# Designing a minibinder against antitermination protein Q

The target is bacteriophage antitermination protein Q from Aeromonas.

Target sequence: MREQEIAFWRLEIQRAYQTAVAPTTRDCNNDGGPSVPGSRVLITQAQLDASRMLRFIPRLPVQNANWLHFAYATEYQQSFHDVLAMWLFVTDSEHMQLHESTKKTLLDLCSAALTHRRNELQGIQDADQFSSAALARRVGLANPSPASWSKSRWAPRWRRLLERLDNIDRHSIEQLVELRKLIRHCQEIVNKCQPNRNPISRI

Starting binder: MSEPRRKALEVVEALRADPQFSAEEVASYEANVNEAPDAEELLPRFRDLFKIRGEQGALSPELKARLDRIFA

Computed backbone of the complex, before any changes:
């Protein structure tokens, strides 16, 4: 999938989560329908579209669904964060050869990478927590600074974690889009097979 | 199946039996157990995660006792 398509779908997924949780006090009449009280439910077309999009996510592989929920939901969900942090750690074979105290630091970096990547996707400023100097303090470097971070064994691991999350994000989006295309295609086939659609063929 | 992976699945079953954990959360931890290439890491990481939850008061006494037996 091309970069422009990924950027489009990132915005669509974010919009879906925002629309699904936004309170609706008045329908904006997106389809021009009537506004007569008591004659219809006050659910916007945008809320219906968001609900449809979000219903596809649980059908993805569980870790890709968890990533989309964690990264794109408007509220921070600790349960998804914790599951994903463990997942990142246990599936990375480079981490398994470390001393136990170093493994605990690495699990903390997995946790930090998840939060930082979510913040980037959500437009949240976080340099006070995840700058090079802040990360140097987090992993306990003796003289924490951007220079000591860049020379540390942690800087390349951090970059690989962020790159891995970018790959997980892109893959999750690609899976969601392919699932959505498949379901729409199946609906089109069903609609074309309605018995009364072609009465001449019955002759 | 390896013994560390079997012990990790016991953790998953303990979570499944506890009503505070959603089916989604349990399935997510089960996926972690099944996908881990090195099962030796599963129990120490579960211990680390649930130690924090226990300190925050987020585990029932029954679940905490069951997990402590698995971690022993």
């Amino acid at each position: 999938m091309r970069e422009q398509e990924i950027a489009f779908w990132r915005l669509e997924i974010q919009r879906a989560y925002q629309t699904a949780v936004a309170p609706t006090t008045r329908d904006c009449n997106n389809d021009g329908g009537p506004s007569v009280p008591g004659s219809r439910v006050l659910i916007t077309q945008a809320q219906l579209d968001a609900s449809r999009m979000l219903r596809f996510i649980p059908r993805l592989p569980v870790q890709n669904a968890n990533w989309l929920h964690f990264a794109y939901a408007t509220e921070y969900q600790q349960s998804f964060h914790d599951v994903l942090a463990m997942w990142l750690f246990v599936t990375d074979s480079e981490h398994m050869q470390l001393h136990e105290s170093t493994k605990k630091t690495l699990l903390d970096l997995c946790s930090a990478a998840l939060t930082h990547r979510r913040n980037e996707l959500q437009g949240i400023q976080d340099a006070d927590q995840f700058s090079s100097a802040a990360l140097a303090r987090r992993v306990g470097l003796a003289n924490p600074s951007p220079a000591s971070w860049s020379k540390s064994r942690w800087a390349p691991r951090w970059r690989r974690l962020l790159e891995r999350l970018d790959n997980i994000d892109r893959h999750s989006i690609e899976q969601l889009v392919e699932l959505r295309k498949l379901i729409r295609h199946c609906q089109e086939i069903v609609n074309k097979c309605q018995p009364n659609r072609n009465p001449i063929s019955r002759i | 199946m390896s013994e560390p992976r079997r012990k990790a699945l016991e953790v998953v079953e303990a979570l499944r039996a506890d009503p505070q954990f959603s089916a989604e959360e349990v399935a997510s931890y089960e996926a972690n157990v099944n996908e881990a290439p090195d099962a030796e890491e599963l129990l120490p990481r579960f211990r680390d995660l649930f130690k924090i939850r226990g300190e925050q008061g987020a585990l029932s006494p029954e679940l905490k006792a069951r997990l402590d037996r698995i971690f022993a």

Every structure and effect on binding described here is computed rather than measured.

## Trial 1: L42W + D48E

The predicted consequence of L42W + D48E is much weaker binding than that of the starting design, our first reference. In binder helix 3, Trp42 rests on target Met86 and Val90, which Leu42 only grazes, while Glu48, like Asp48, sits near the negative charge of target Glu100. Other binder residues lose contacts with target Trp87 and Val90. Neither mutation can be blamed alone.

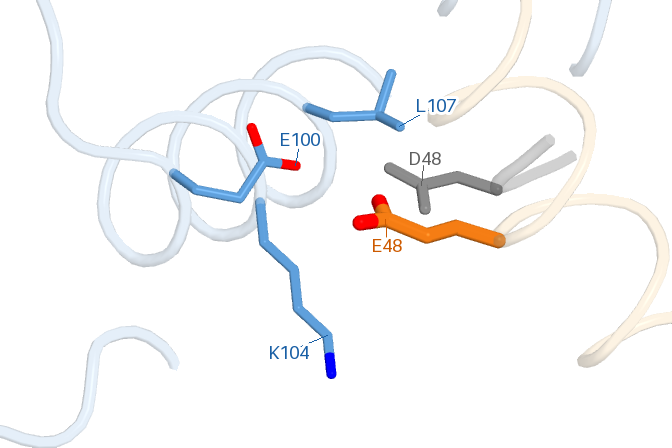
D48E near target Glu100, Lys104 and Leu107, with the old side chain gray, the new one orange and target residues blue. Each close-up shows one of several predicted models, with close polar atoms joined by dashes; the description keeps to bonds found in a majority of the models.

## Trial 2: A36R + R45F

Under A36R + R45F, predicted affinity goes down sharply. In the reference, the binder's loop residue Ala36 touches target Val90, and its Arg45 lies against target Met86 and Phe89 while forming a salt bridge with Glu100. Phenylalanine cannot make that bridge, but with two mutations and no reliable pose, the cause stays uncertain.

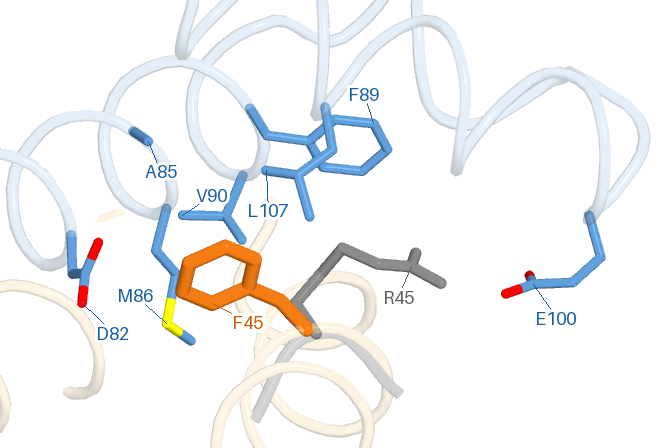
R45F overlaid on the reference pose, near target Met86, Phe89 and Glu100.

## Trial 3: Y29V

Modelled binding after Y29V is far worse than that of the reference. Tyr29, in binder helix 2, covers target Val83 and Met86. The variant cannot be placed reliably; valine may be too short for this hydrophobic patch, and it also suits helices poorly.

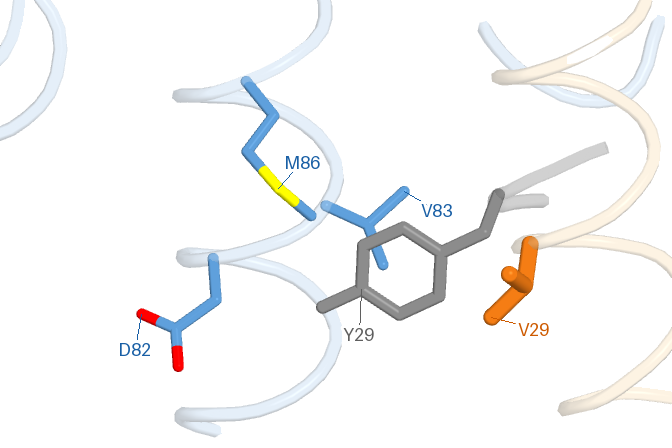
Y29V beside target Asp82, Val83 and Met86.

## Trial 4: E41Q + L42M

Following E41Q + L42M, the complex is predicted to show impaired binding. Binder Glu41 touches target Phe89 and forms a salt bridge with Lys103, whereas neutral Gln41 leaves Phe89 and hydrogen-bonds to the lysine. Binder Met42 adds packing against target Met86 and Val90, perhaps too little to offset the lost charge pair.

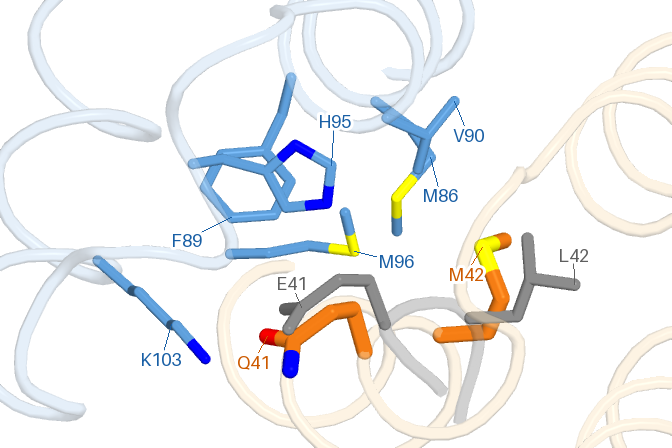
E41Q + L42M with target Met86, Phe89, Val90 and Lys103.

## Trial 5: R45Q

The expected consequence of R45Q is greatly weakened binding, and no dependable pose emerges. Glutamine is shorter than arginine and uncharged, so losing the salt bridge to target Glu100 plausibly matters in this reference.

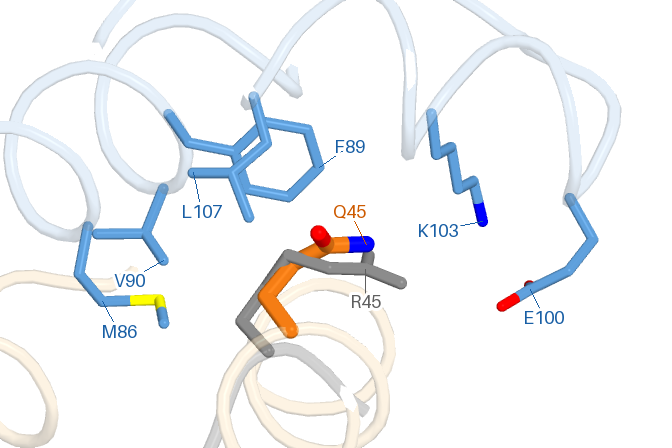
R45Q near target Met86, Phe89 and Glu100.

## Trial 6: L42Y

Under L42Y, computed affinity holds about steady, and the reference stays. Binder Tyr42 meets target Met86 and Val90 more fully than leucine, but binder Asn32 and Glu35 lose target Trp87, and binder Ala36 loses Val90. The same losses occur in trial 1, so they alone seem not to explain that drop.

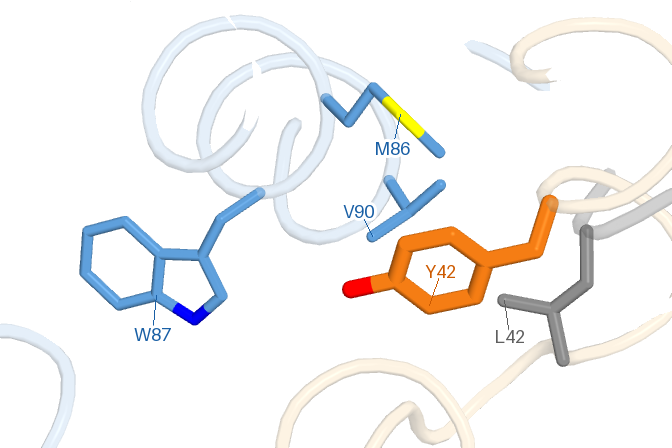
L42Y beside target Met86, Trp87 and Val90.

## Trial 7: N32E + D38W

Predicted binding after N32E + D38W is much poorer than that of the reference. Binder Asn32 hydrogen-bonds to target Gln63 and the backbone of Val83, and binder Asp38 touches target Met96. A charge beside hydrophobic residues or a bulky ring in the loop could each be costly, but there is no trustworthy structure to distinguish them.

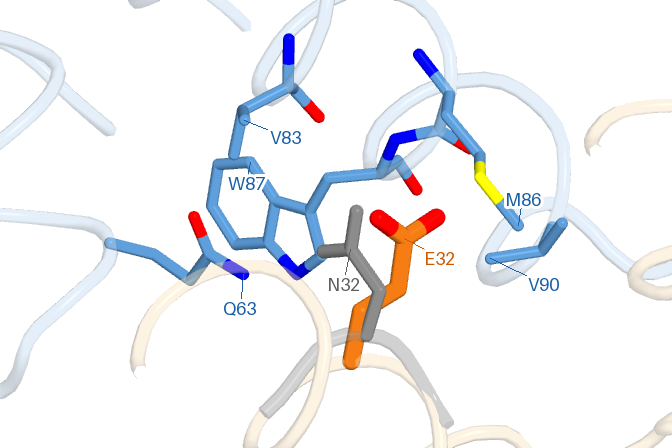
N32E overlaid on the reference pose, near target Gln63, Val83 and Trp87.

## Trial 8: R53F

Following R53F, the modelled complex shows severely impaired binding and no well-defined arrangement. Binder Arg53 only brushes target Ser79 and Asp82, so its direct contacts do not explain so large an effect.

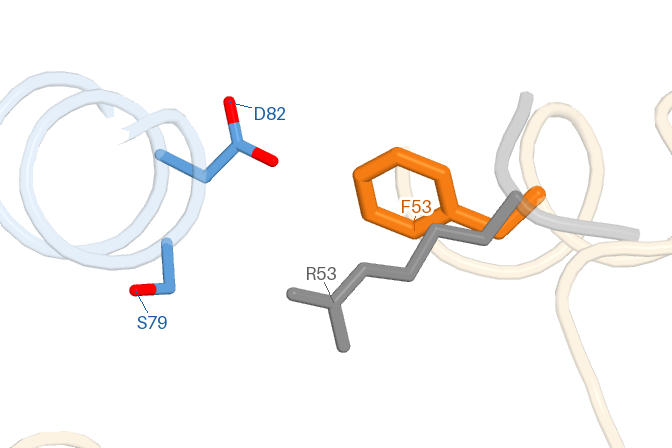
R53F overlaid on the reference pose, near target Ser79 and Asp82.

## Trial 9: R45T

R45T results in much weaker predicted binding. Binder Thr45 still touches target Met86 and Phe89 and adds Val90, but the salt bridge to Glu100 is gone. Together with R45Q, this suggests that packing alone cannot replace the charge in this pose.

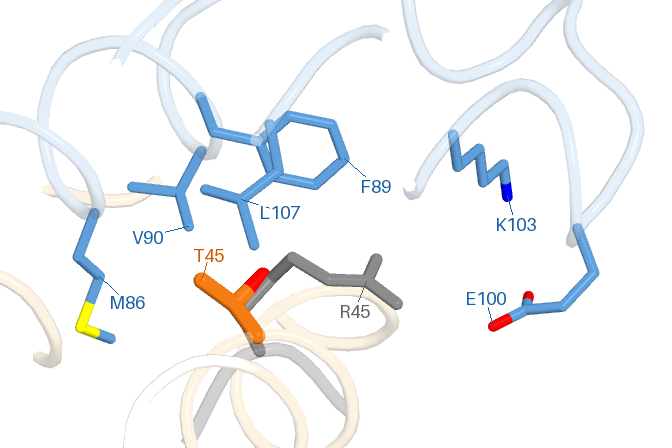
R45T with target Met86, Phe89, Val90 and Glu100.

## Trial 10: E24Q

Under E24Q, predicted affinity goes up greatly, and the variant becomes the reference. Glu24, in binder helix 2, hardly reaches target His69 and Phe80. Gln24 settles against Phe80 and hydrogen-bonds to target Asn66. The amide keeps glutamate's length, but it can donate hydrogen bonds and is probably easier to bury beside an aromatic ring.

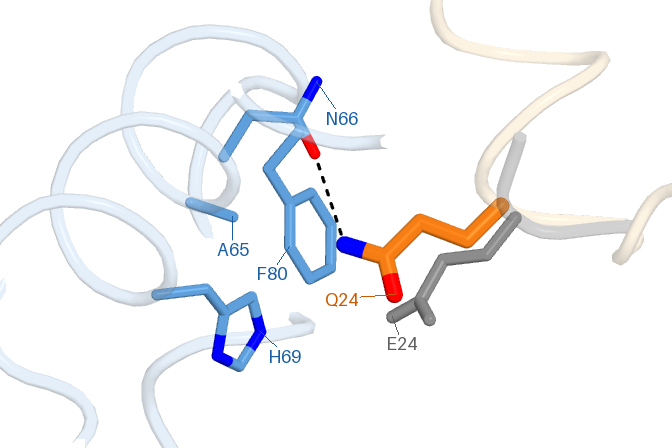
E24Q among target Asn66, His69 and Phe80.

## Trial 11: Y29L

Computed binding after Y29L is far below that of the new reference, and the binder's placement is uncertain. Leucine is hydrophobic and favors helices, yet fares badly, as valine does. Target Val83 and Met86 therefore seem to call for tyrosine's reach or flat ring.

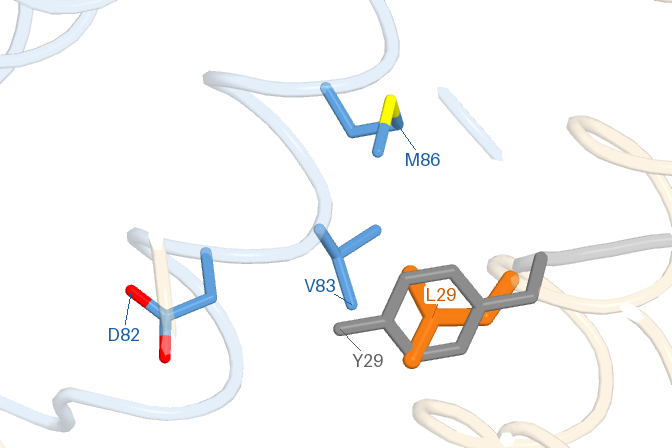
Y29L beside target Asp82, Val83 and Met86.

## Trial 12: R45N + L49F

Following R45N + L49F, the complex shows essentially unchanged predicted binding, and neither mutation is kept. The binder shifts. Its Asn45 gives up arginine's bridge to target Glu100 but hydrogen-bonds to His95 and the backbone of Val90. Its Phe49 extends leucine's contact with target Met86 to Phe89 and Leu107. These gains may compensate for the missing charge.

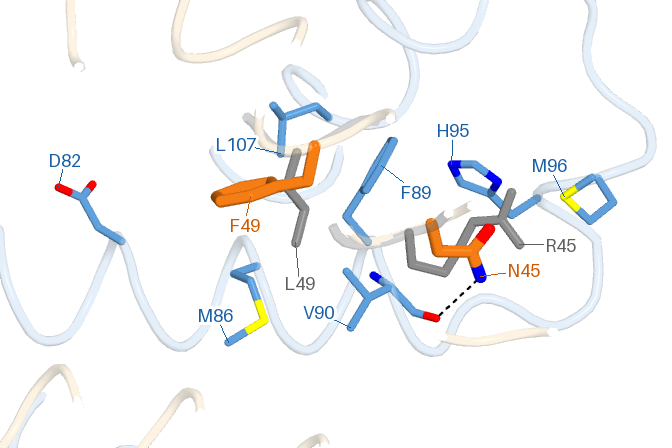
R45N + L49F near target Phe89, Val90, His95 and Leu107, with the old binder overlaid on the new pose.

## Trial 13: N32L

The modelled consequence of N32L is preserved binding, so the reference stands. Binder Leu32 trades asparagine's hydrogen bonds to target Gln63 and Val83 for hydrophobic contact across Val83, Met86 and Trp87, with mixed changes elsewhere. Those hydrogen bonds appear replaceable.

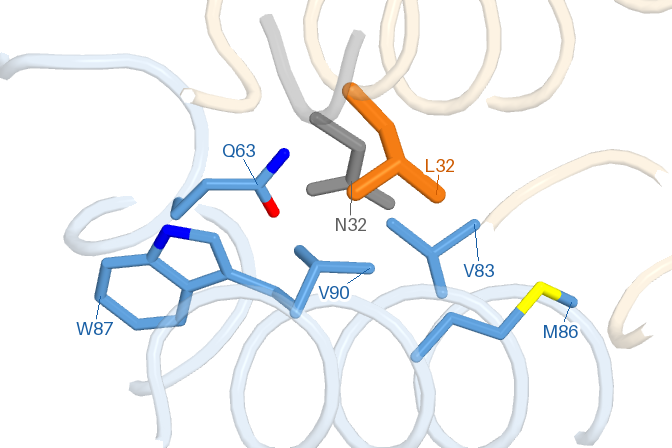
N32L with target Gln63, Val83, Met86 and Trp87.

## Trial 14: E25Q + L42K

Under E25Q + L42K, expected affinity rises steeply, and both mutations join E24Q in the reference. Binder Gln25 keeps glutamate's contact with target Ser79 and adds Val83. Binder Lys42 leans on target Val90, which leucine only skims.

The pose also shifts: binder Asn32 exchanges its hydrogen bonds for contact with target Met86, and binder Asp48 forms a salt bridge with target Lys103 in this arrangement. The benefit may come from the repositioning, and cannot be assigned to either mutation.

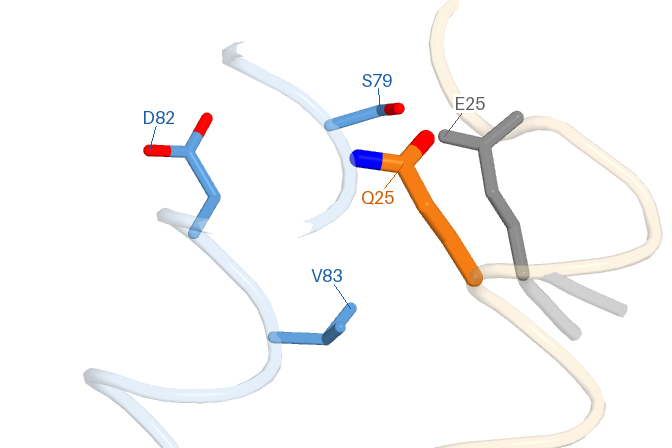
E25Q beside target Ser79, Asp82 and Val83.

## Trial 15: F46Y + L49K

Binding after F46Y + L49K is predicted to be far worse than that of the reference, with no credible pose. Binder Phe46 rests on target Val90, and binder Leu49 nestles among target Met86, Phe89 and Leu107. Bringing a hydroxyl and a charge to this nonpolar surface is probably costly, though their shares are unknown.

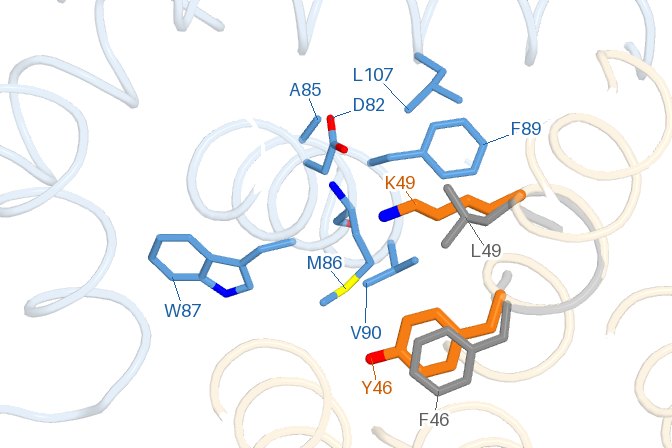
F46Y + L49K overlaid on the reference pose, near target Met86, Phe89, Val90 and Leu107.

## Trial 16: Q24T + I52K

Following Q24T + I52K, the computed complex shows greatly impaired binding and uncertain geometry. Threonine may be too short to keep binder Gln24's hydrogen bond to target Asn66. Binder Ile52 lies against target Phe89, Lys103, Lys104 and Leu107, where lysine would face both hydrophobic groups and like charges. Either mutation could be responsible.

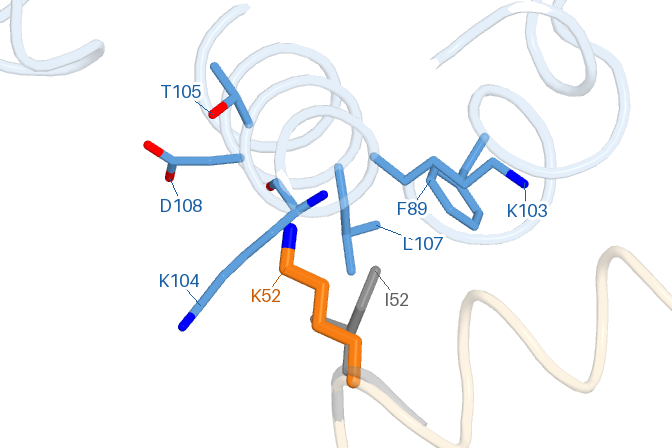
I52K overlaid on the reference pose, near target Phe89, Lys103, Lys104 and Leu107.

## Trial 17: L49F

L49F leaves predicted binding about the same, and leucine stays. Binder Phe49 touches target Met86, Phe89 and Leu107, just as Leu49 does in this pose, so the larger ring seems to add little.

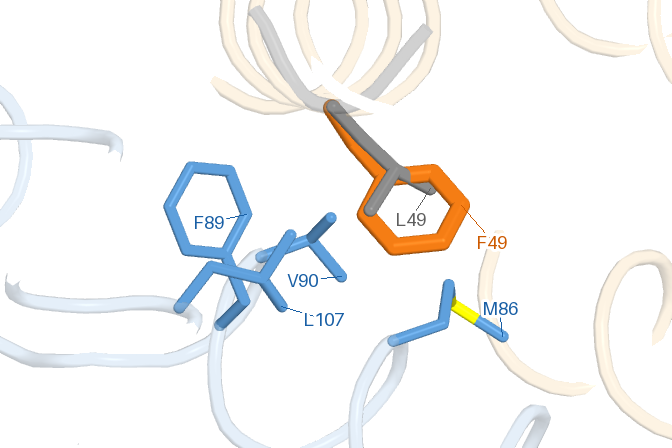
L49F among target Met86, Phe89 and Leu107.

## Trial 18: A36Y + D48I

Under A36Y + D48I, modelled affinity falls sharply. Binder Tyr36 reaches target Thr91 better than alanine, but its neighbors Glu35 and Pro37 lose target Trp87 and Thr91, respectively. Binder Ile48 still touches target Phe89 and Lys103, yet lacks aspartate's hydrogen bond to His95 and salt bridge to Lys103. Both sets of losses may contribute.

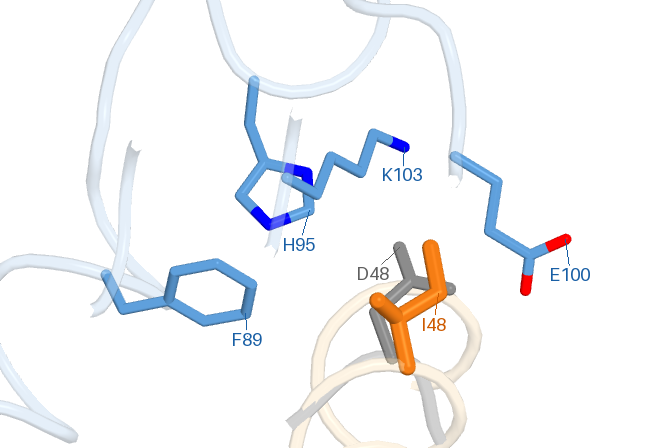
D48I with target Phe89, His95 and Lys103.

## The final design: E24Q + E25Q + L42K

The best design is the reference from trial 14, predicted to bind far better than the start.

Final binder: MSEPRRKALEVVEALRADPQFSAQQVASYEANVNEAPDAEEKLPRFRDLFKIRGEQGALSPELKARLDRIFA

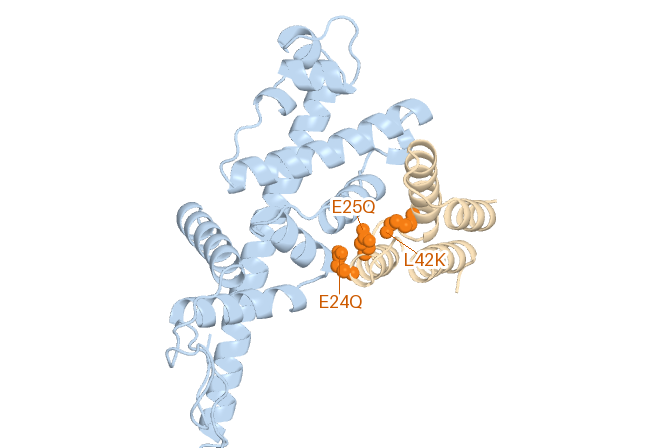
The final complex, with the target pale blue, the binder pale orange and the E24Q + E25Q + L42K side chains as orange spheres.

## What this target wants from a binder

The predictions favor hydrophobic cover for target Val83, Met86, Phe89, Val90 and Leu107, supplied by binder Tyr29, Phe46, Leu49 and Ile52. Position 29 prefers tyrosine to smaller aliphatic residues, while 49 accepts leucine or phenylalanine.

Around this core, they favor a neutral amide at binder position 24, facing target Asn66 and Phe80, and binder Gln25 and Lys42 as a pair. Binder Asp48 complements target His95 and Lys103, and binder Arg45 hydrogen-bonds to the target backbone at Val90 and Asp92 in the final pose. Binder position 32 tolerates asparagine or leucine, at least before the shift.

The predictions argue against replacing binder Arg45 with glutamine or threonine, or Arg53 with phenylalanine. Less firmly, since the evidence comes from paired mutations, they disfavor lysine at 49 or 52, glutamate at 32 and loss of the aspartate at 48.